Engineer: What is the target, and where does the binder sit on it?

Analyst: It is a bacterial integron gene cassette protein, possibly a single domain of it. The site spans strands, loops and a helix, mixing hydrophobic side chains with many acidic ones.

Engineer: The target sequence is: MNYKVKLSLIVRDVDKTCFCSGSKELNLPFAPFSGLRLHEEMQVYTLAAVGWADHEQCFYGSIEISEELLPDGDLIDMDFLVETAKSTGWVGFNKIHKAQV

The starting design, a 92-residue minibinder, is: SYEGLSEKEKDQIEKPVQFPFFLKGLPTFINAISGFPIETIRRLLKNALKLFNKNYGLNKEEMEQIRELAKSLGNPDVLKIISDTLEEIEAQ

Predicted starting complex, target first:
Amino acid sequence: MNYKVKLSLIVRDVDKTCFCSGSKELNLPFAPFSGLRLHEEMQVYTLAAVGWADHEQCFYGSIEISEELLPDGDLIDMDFLVETAKSTGWVGFNKIHKAQV
Amino acid sequence: SYEGLSEKEKDQIEKPVQFPFFLKGLPTFINAISGFPIETIRRLLKNALKLFNKNYGLNKEEMEQIRELAKSLGNPDVLKIISDTLEEIEAQ
Repeated sequence: MNYKVKLSLIVRDVDKTCFCSGSKELNLPFAPFSGLRLHEEMQVYTLAAVGWADHEQCFYGSIEISEELLPDGDLIDMDFLVETAKSTGWVGFNKIHKAQV
Repeated sequence: SYEGLSEKEKDQIEKPVQFPFFLKGLPTFINAISGFPIETIRRLLKNALKLFNKNYGLNKEEMEQIRELAKSLGNPDVLKIISDTLEEIEAQ
């Protein structure tokens, strides 16, 4: 039995003042759960929120990642995080949103 | 149990699959970004290697495998970027 899962990936800047988001659909042979580590070729994503969308008959999951300043001063920036995600089938990231609260 | 482990401890248990996955995925990533200006490609490849090393901890044998992979792709610019980045990582 396969479970339809719609994932949302939220990418935040280092200061957490803005973000963009993308999505991916997949089928899992098991129900997704919070803390599940999704190993992709360039990244490991950890599911945070998981829920059931009854009107769509699918699970949803959210993942948050952020820009990261490395010890040597190099920035793992939003462009890298987005291009990495796109290379493995994530879609979206079309708009930068300002973070509320 | 697995869920009781720290993120660092989880990384150690998962380590044997991470390098082969990265090595397999790197050519695909390089192709996906090949349409960008060279300075953008340089930054993205540098970030890929540095982030992976930060999380995984490449040894010399693994760095040499990445160099051999880069050589096999036949793109001198990519080879230089990867080689320079690996030298930077080794210097730390």

Analyst: Every structure and outcome here is a prediction from a structural model, plausible but unconfirmed by measurement. Each candidate is compared with the parent sequence, meaning the best design so far.

Engineer: Will the target be bound less tightly after E14S?

Analyst: No, about equally tightly, in the prediction. On binder helix 1, E14 lies against target R37 and H39, forming a salt bridge with the arginine and a hydrogen bond with the histidine. Serine only grazes H39. Those interactions seem to bring little net benefit, perhaps because glutamate must shed water to make them. The parent sequence keeps E14.

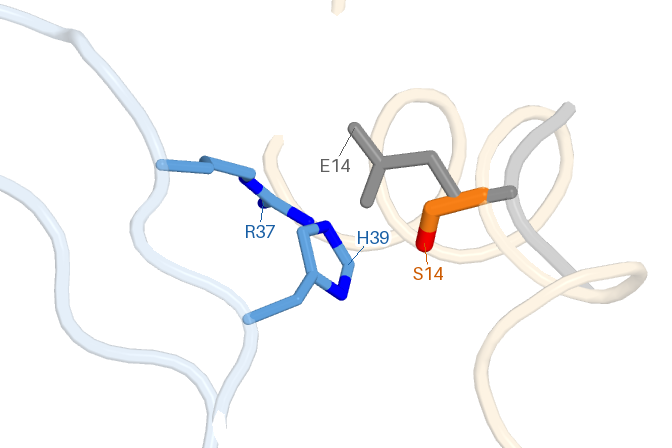
E14S beside target R37 and H39, with the old side chain in grey, the new one in orange and target residues in blue. Dashes in these pictures mark polar contacts in a single prediction; the text follows the consensus of the predictions, so the two can differ.

Engineer: Is binding worse or better with K46R?

Analyst: Better, as modelled. Lysine and arginine at this position on binder helix 2 both form a salt bridge with target D74. Elsewhere, binder K50 stops resting on target L70, and binder E88 is no longer near the like charge of D74. Reduced repulsion may help, as may arginine's flat charged group, which pairs well with a carboxylate. K46R is carried forward.

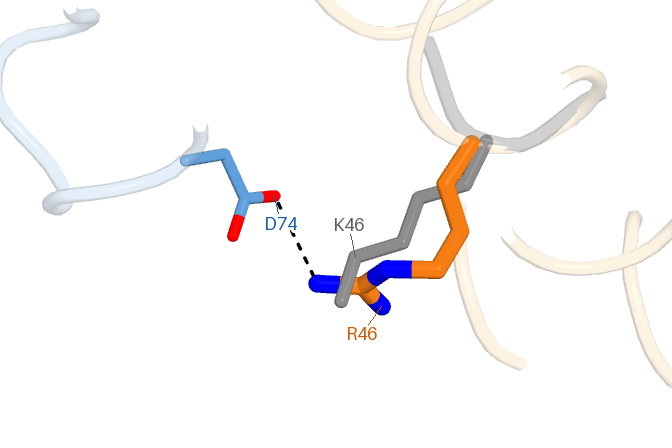
K46R with target D74.

Engineer: How would you classify the effect of Q18Y+L51Y on binding: increased, decreased or unchanged?

Analyst: Essentially unchanged, by prediction. On binder helix 1, Q18 only brushes target H39, whereas Y18 hydrogen-bonds to the target backbone from E40 to Q43 and lies against E41, Q43 and V44. On helix 2, Y51 keeps leucine's contacts with target I76 and F80 and adds Q43.

Binder N47 also gains a hydrogen bond to target D77, and binder K50 regains target L70, but binder E88 is back near target D74. The added contacts bring no clear gain, and the two mutations cannot be judged separately. Neither is kept.

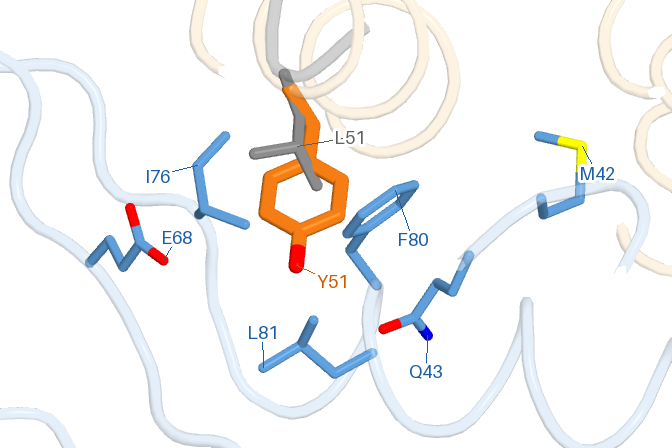
L51Y among target M42, Q43, E68, I76, F80 and L81.

Engineer: Does F22W favour binding or disfavour it?

Analyst: It is predicted to disfavour it strongly. F22, on binder helix 1, rests against M42 in a target loop. With tryptophan, the binder has no reliable placement, so there are no new contacts to interpret. The larger ring may not fit where phenylalanine meets the methionine. F22 stays.

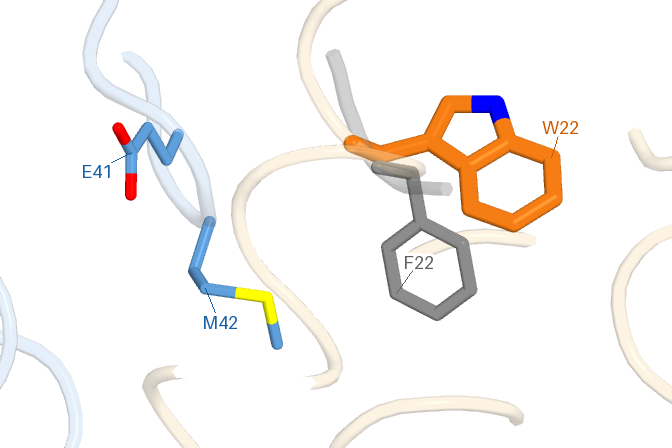
F22W near target E41 and M42.

Engineer: Will the binder hold the target less tightly after K10E?

Analyst: Yes, less tightly, according to the model. K10, on binder helix 1, lies along target R37. Glutamate makes no lasting target contact, and neighbouring binder D11 loses its salt bridge to R37. Those losses may explain the decline: placing an acid near an arginine does not ensure that they pair. The mutation is dropped.

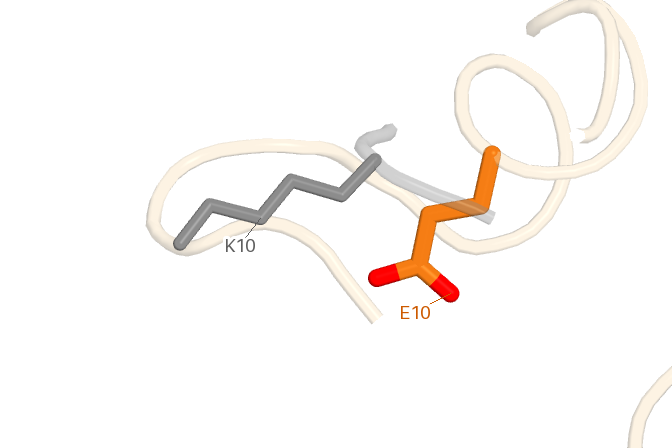
K10E, with the old binder laid onto the new pose and no target residue close enough to draw.

Engineer: Is binding worse or better with K50R+Q92M?

Analyst: Far worse, as computed. K50, on binder helix 2, forms salt bridges with target D72 and D74, while the binder's terminal Q92 has no persistent target contact in the parent sequence. The candidate cannot be positioned with confidence. Arginine keeps the charge but alters its shape and reach, making K50R the likelier cause, though this pair does not isolate it. Both are discarded.

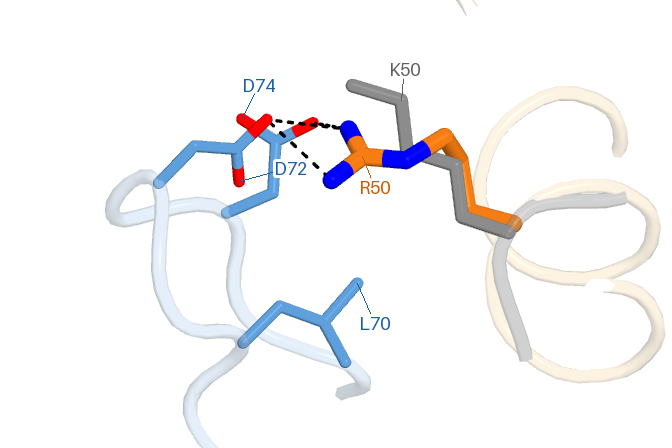
K50R beside target L70, D72 and D74.

Engineer: Does F22H leave binding increased, decreased or unchanged?

Analyst: Greatly decreased, in the prediction. The contact between binder F22 and target M42 again gives way to an uncertain complex. Histidine is smaller and more polar than phenylalanine, and tryptophan is larger, so the position appears to need both the size and the nonpolar face of a phenyl ring. F22 is retained.

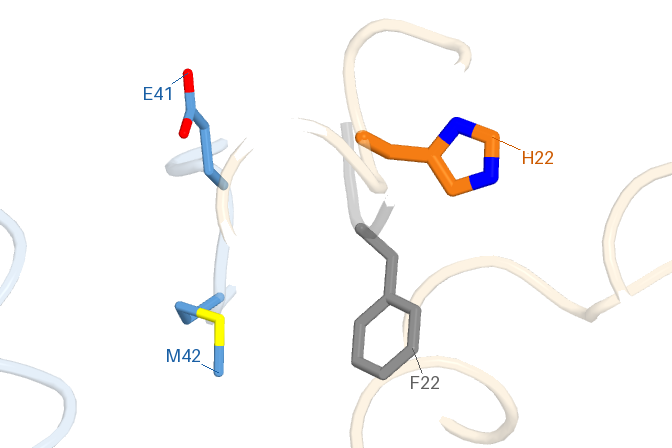
F22H near target E41 and M42.

Engineer: Does Y2S favour binding or disfavour it?

Analyst: Neither, it seems from the model. Y2, in the binder's opening loop, touches target R37 and hydrogen-bonds to it, while serine has no stable contact. Binder K50 gains packing against target L70, and binder E88 comes near the like charge of target D72. The tyrosine appears dispensable, but with no gain the parent sequence stands.

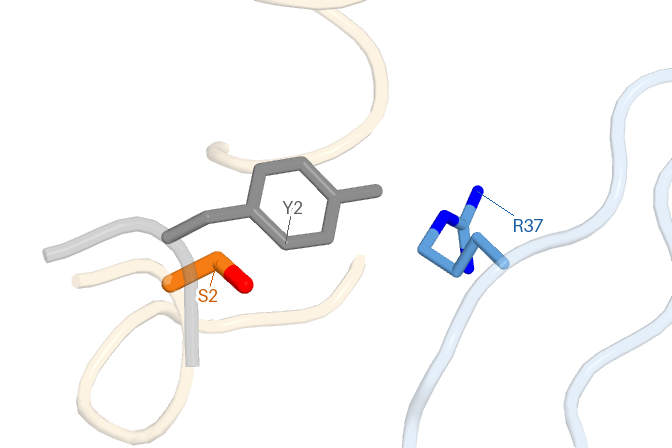
Y2S with target R37.

Engineer: Will the target be bound less tightly after G25Y?

Analyst: Yes, weaker binding is expected. G25, on binder helix 1, scarcely reaches target E41 and M42. Tyrosine presses against both, plus target S87 and T88, and hydrogen-bonds to the S87 backbone. Binder Q18 gains contacts with target H39, E40 and V44, while binder F21 loses H39. The bulk may shift how the helix sits, outweighing the new contacts. Glycine stays.

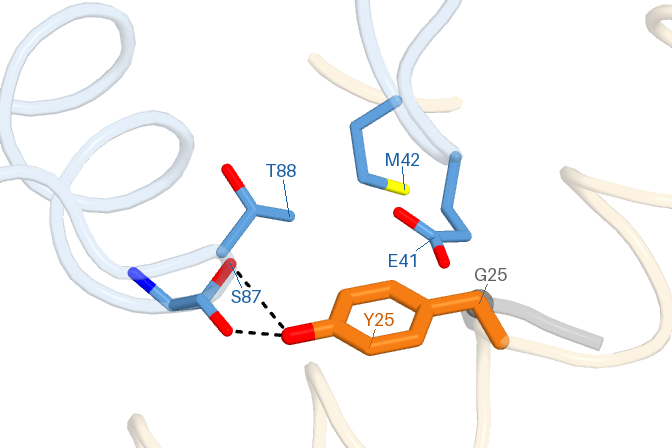
G25Y among target E41, M42, S87 and T88.

Engineer: Is binding worse or better with K50L?

Analyst: Much worse, by prediction. Leucine cannot replace the salt bridges from binder K50 to target D72 and D74, and no dependable binding arrangement emerges. This acidic patch probably needs a positive partner. Since the candidate containing K50R also fares badly, charge alone may not be enough. K50 remains.

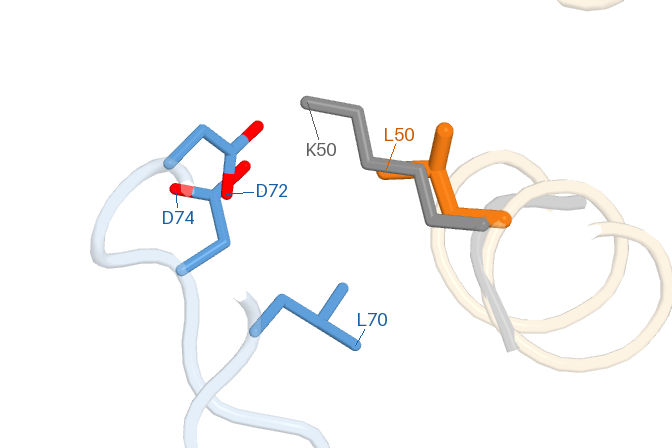
K50L beside target L70, D72 and D74.

Engineer: Classify the effect of N47Q on binding as increased, decreased or unchanged.

Analyst: Greatly increased, as modelled. N47, on binder helix 2, sits against target I76 and F80 and hydrogen-bonds to the backbone of target L75. Glutamine preserves that packing but bonds instead to target D77, through both backbone and side chain. Its extra methylene plausibly brings the same amide group to better-placed partners. N47Q joins K46R in the parent sequence.

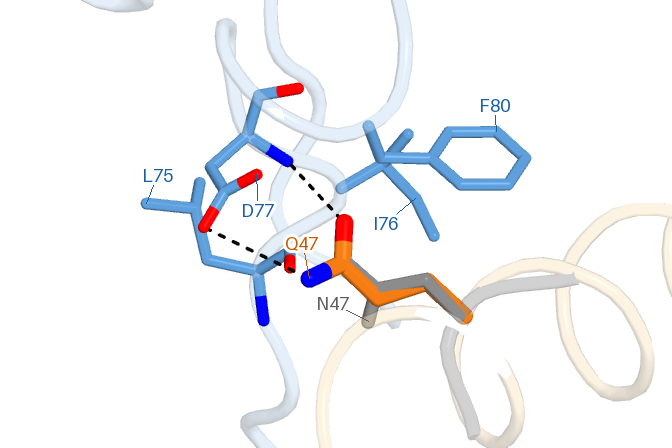
N47Q with target L75, I76, D77 and F80.

Engineer: Does D11K+F21L favour binding or disfavour it?

Analyst: The prediction is that it favours it. Both lie on binder helix 1. K11 gives up aspartate's salt bridge to target R37 and finds no steady partner, while L21 keeps phenylalanine's contact with target H39 and adds E41. Binder I33 now meets target E83.

Meanwhile, binder E7 loses its salt bridge to target R37, binder E14 its hydrogen bond to target H39, and binder K50 its packing against target D74. Leucine may fit better, or the added positive charge may suit an acidic target, but neither mutation can take sole credit. Both are carried forward.

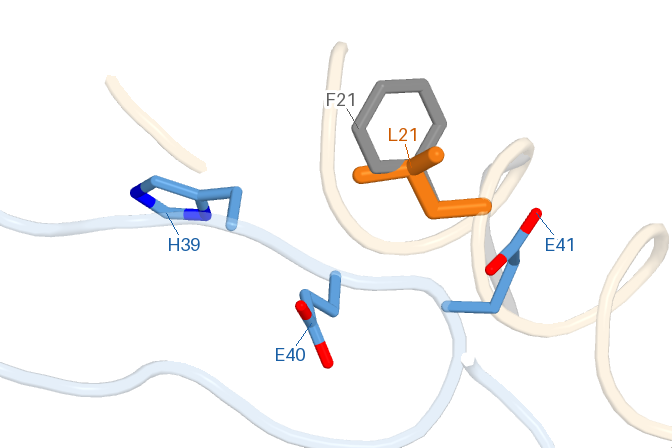
F21L beside target H39, E40 and E41.

Engineer: Will the target be held less tightly after F29H?

Analyst: Yes, less tightly, as computed. F29, on binder helix 1, nestles among target M42, F80, E83 and T84. Histidine keeps all but F80. Binder E14 also loses its packing against target R37, although binder Q18 gains contacts with target H39, E40 and V44. A polar ring probably serves this partly hydrophobic patch less well. F29 is kept.

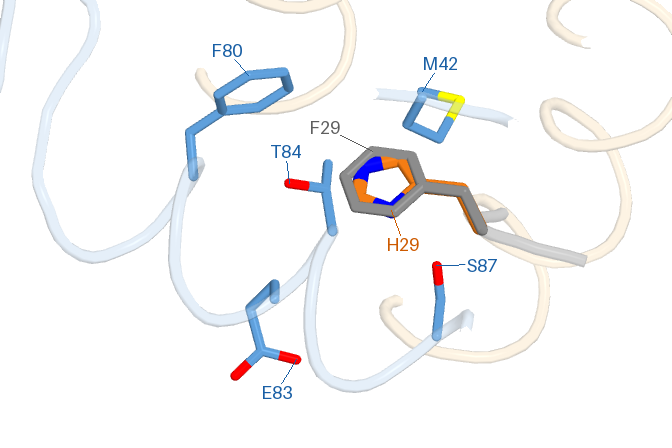
F29H among target M42, F80, E83, T84 and S87.

Engineer: Is binding worse or better with E14Y?

Analyst: Better, the model suggests. Tyrosine loses the salt bridge to target R37 but still lies against R37 and H39. Binder Q18 trades its packing against H39 for hydrogen bonds to H39 and the target E40 backbone, and contact with target V44. Binder K24 loses a salt bridge to target E41, and binder K54 its packing against target E68.

Given the neutral result for serine, the charge at position 14 seems unnecessary, while a broad ring may cover arginine and histidine more effectively. E14Y enters the parent sequence.

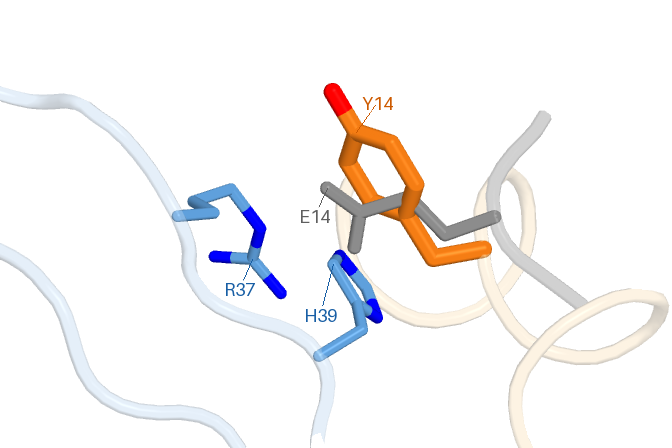
E14Y beside target R37 and H39.

Engineer: Is binding increased, decreased or unchanged by L51A?

Analyst: Decreased, in the prediction. Binder L51 touches target I76 and F80, but alanine reaches only I76. Binder K50 and K54 gain packing against target L70 and E68 respectively, apparently too little to compensate. Tyrosine, tolerated here alongside Q18Y, also reaches F80, which suggests that covering this ring matters. L51 stays.

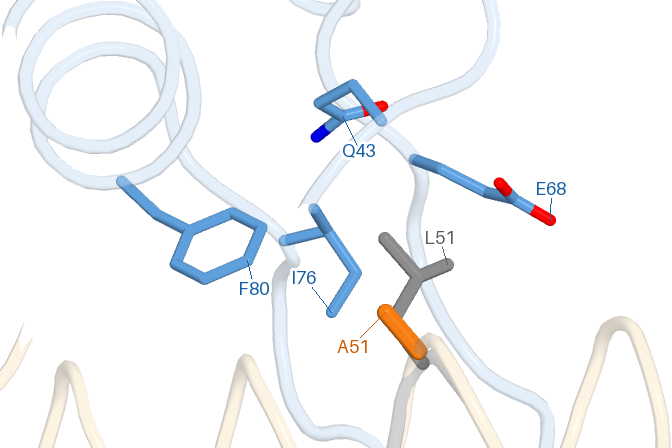
L51A among target Q43, E68, I76 and F80.

Engineer: Does G25R favour binding or disfavour it?

Analyst: It is expected to disfavour it heavily. Where binder G25 only skims target E41 and M42, arginine lies against E41 and forms a salt bridge with it. However, binder Q18 loses its hold on the target E40 backbone and V44, and binder L21 loses target H39. As with tyrosine, a large side chain seems to disturb the seating of helix 1. The mutation is not kept.

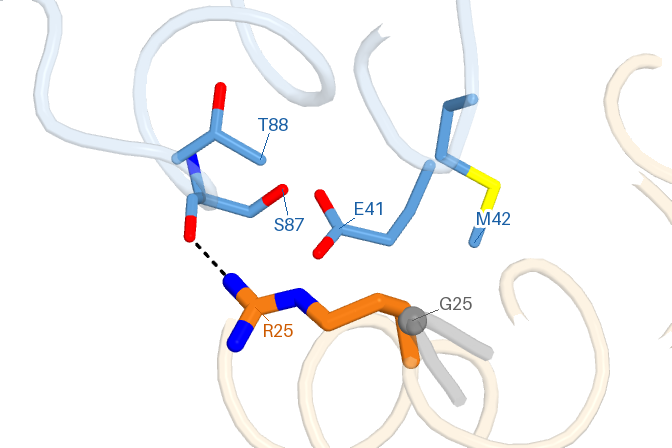
G25R among target E41, M42, S87 and T88.

Engineer: Which design comes out best overall?

Analyst: The one carrying D11K+E14Y+F21L+K46R+N47Q, which is predicted to bind far better than the start and has a confidently modelled interface. Its sequence is: SYEGLSEKEKKQIYKPVQFPLFLKGLPTFINAISGFPIETIRRLLRQALKLFNKNYGLNKEEMEQIRELAKSLGNPDVLKIISDTLEEIEAQ

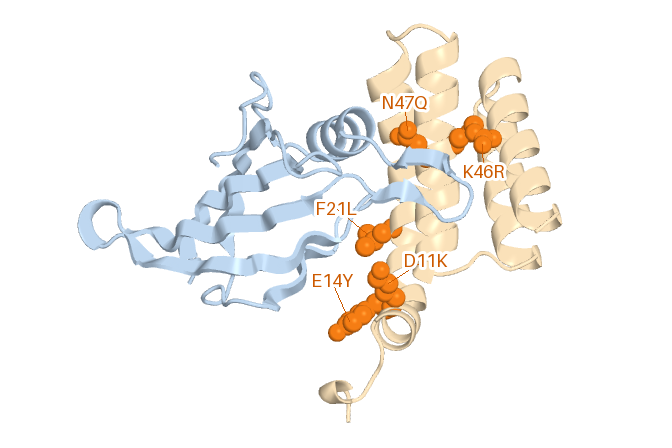
The whole final complex, with the target in pale blue, the binder in pale orange and side chains that differ from the start as orange spheres.

Engineer: What does this target want from a binder?

Analyst: The predictions favour a hydrophobic centre, with binder F22 against target M42, binder F29 spanning target M42 and F80, and a side chain at binder position 51 large enough to reach target I76 and F80. Glutamine is strongly preferred to asparagine at binder position 47, although its hydrogen bonds to target D77 are not evident in the final complex, leaving the reason uncertain.

Around that centre, they favour positive binder residues facing target acids, particularly R46 at D74 and K50 at D72 and D74. Binder Y14 suits target R37 and H39, while binder K11 and L21 are supported only as a pair.

In the binder, they argue against bulk at position 25, histidine at 22 or 29, tryptophan at 22, glutamate at 10, alanine at 51 and replacing K50. Extra contacts alone do not make a better predicted binder, especially when they cost neighbouring residues their fit.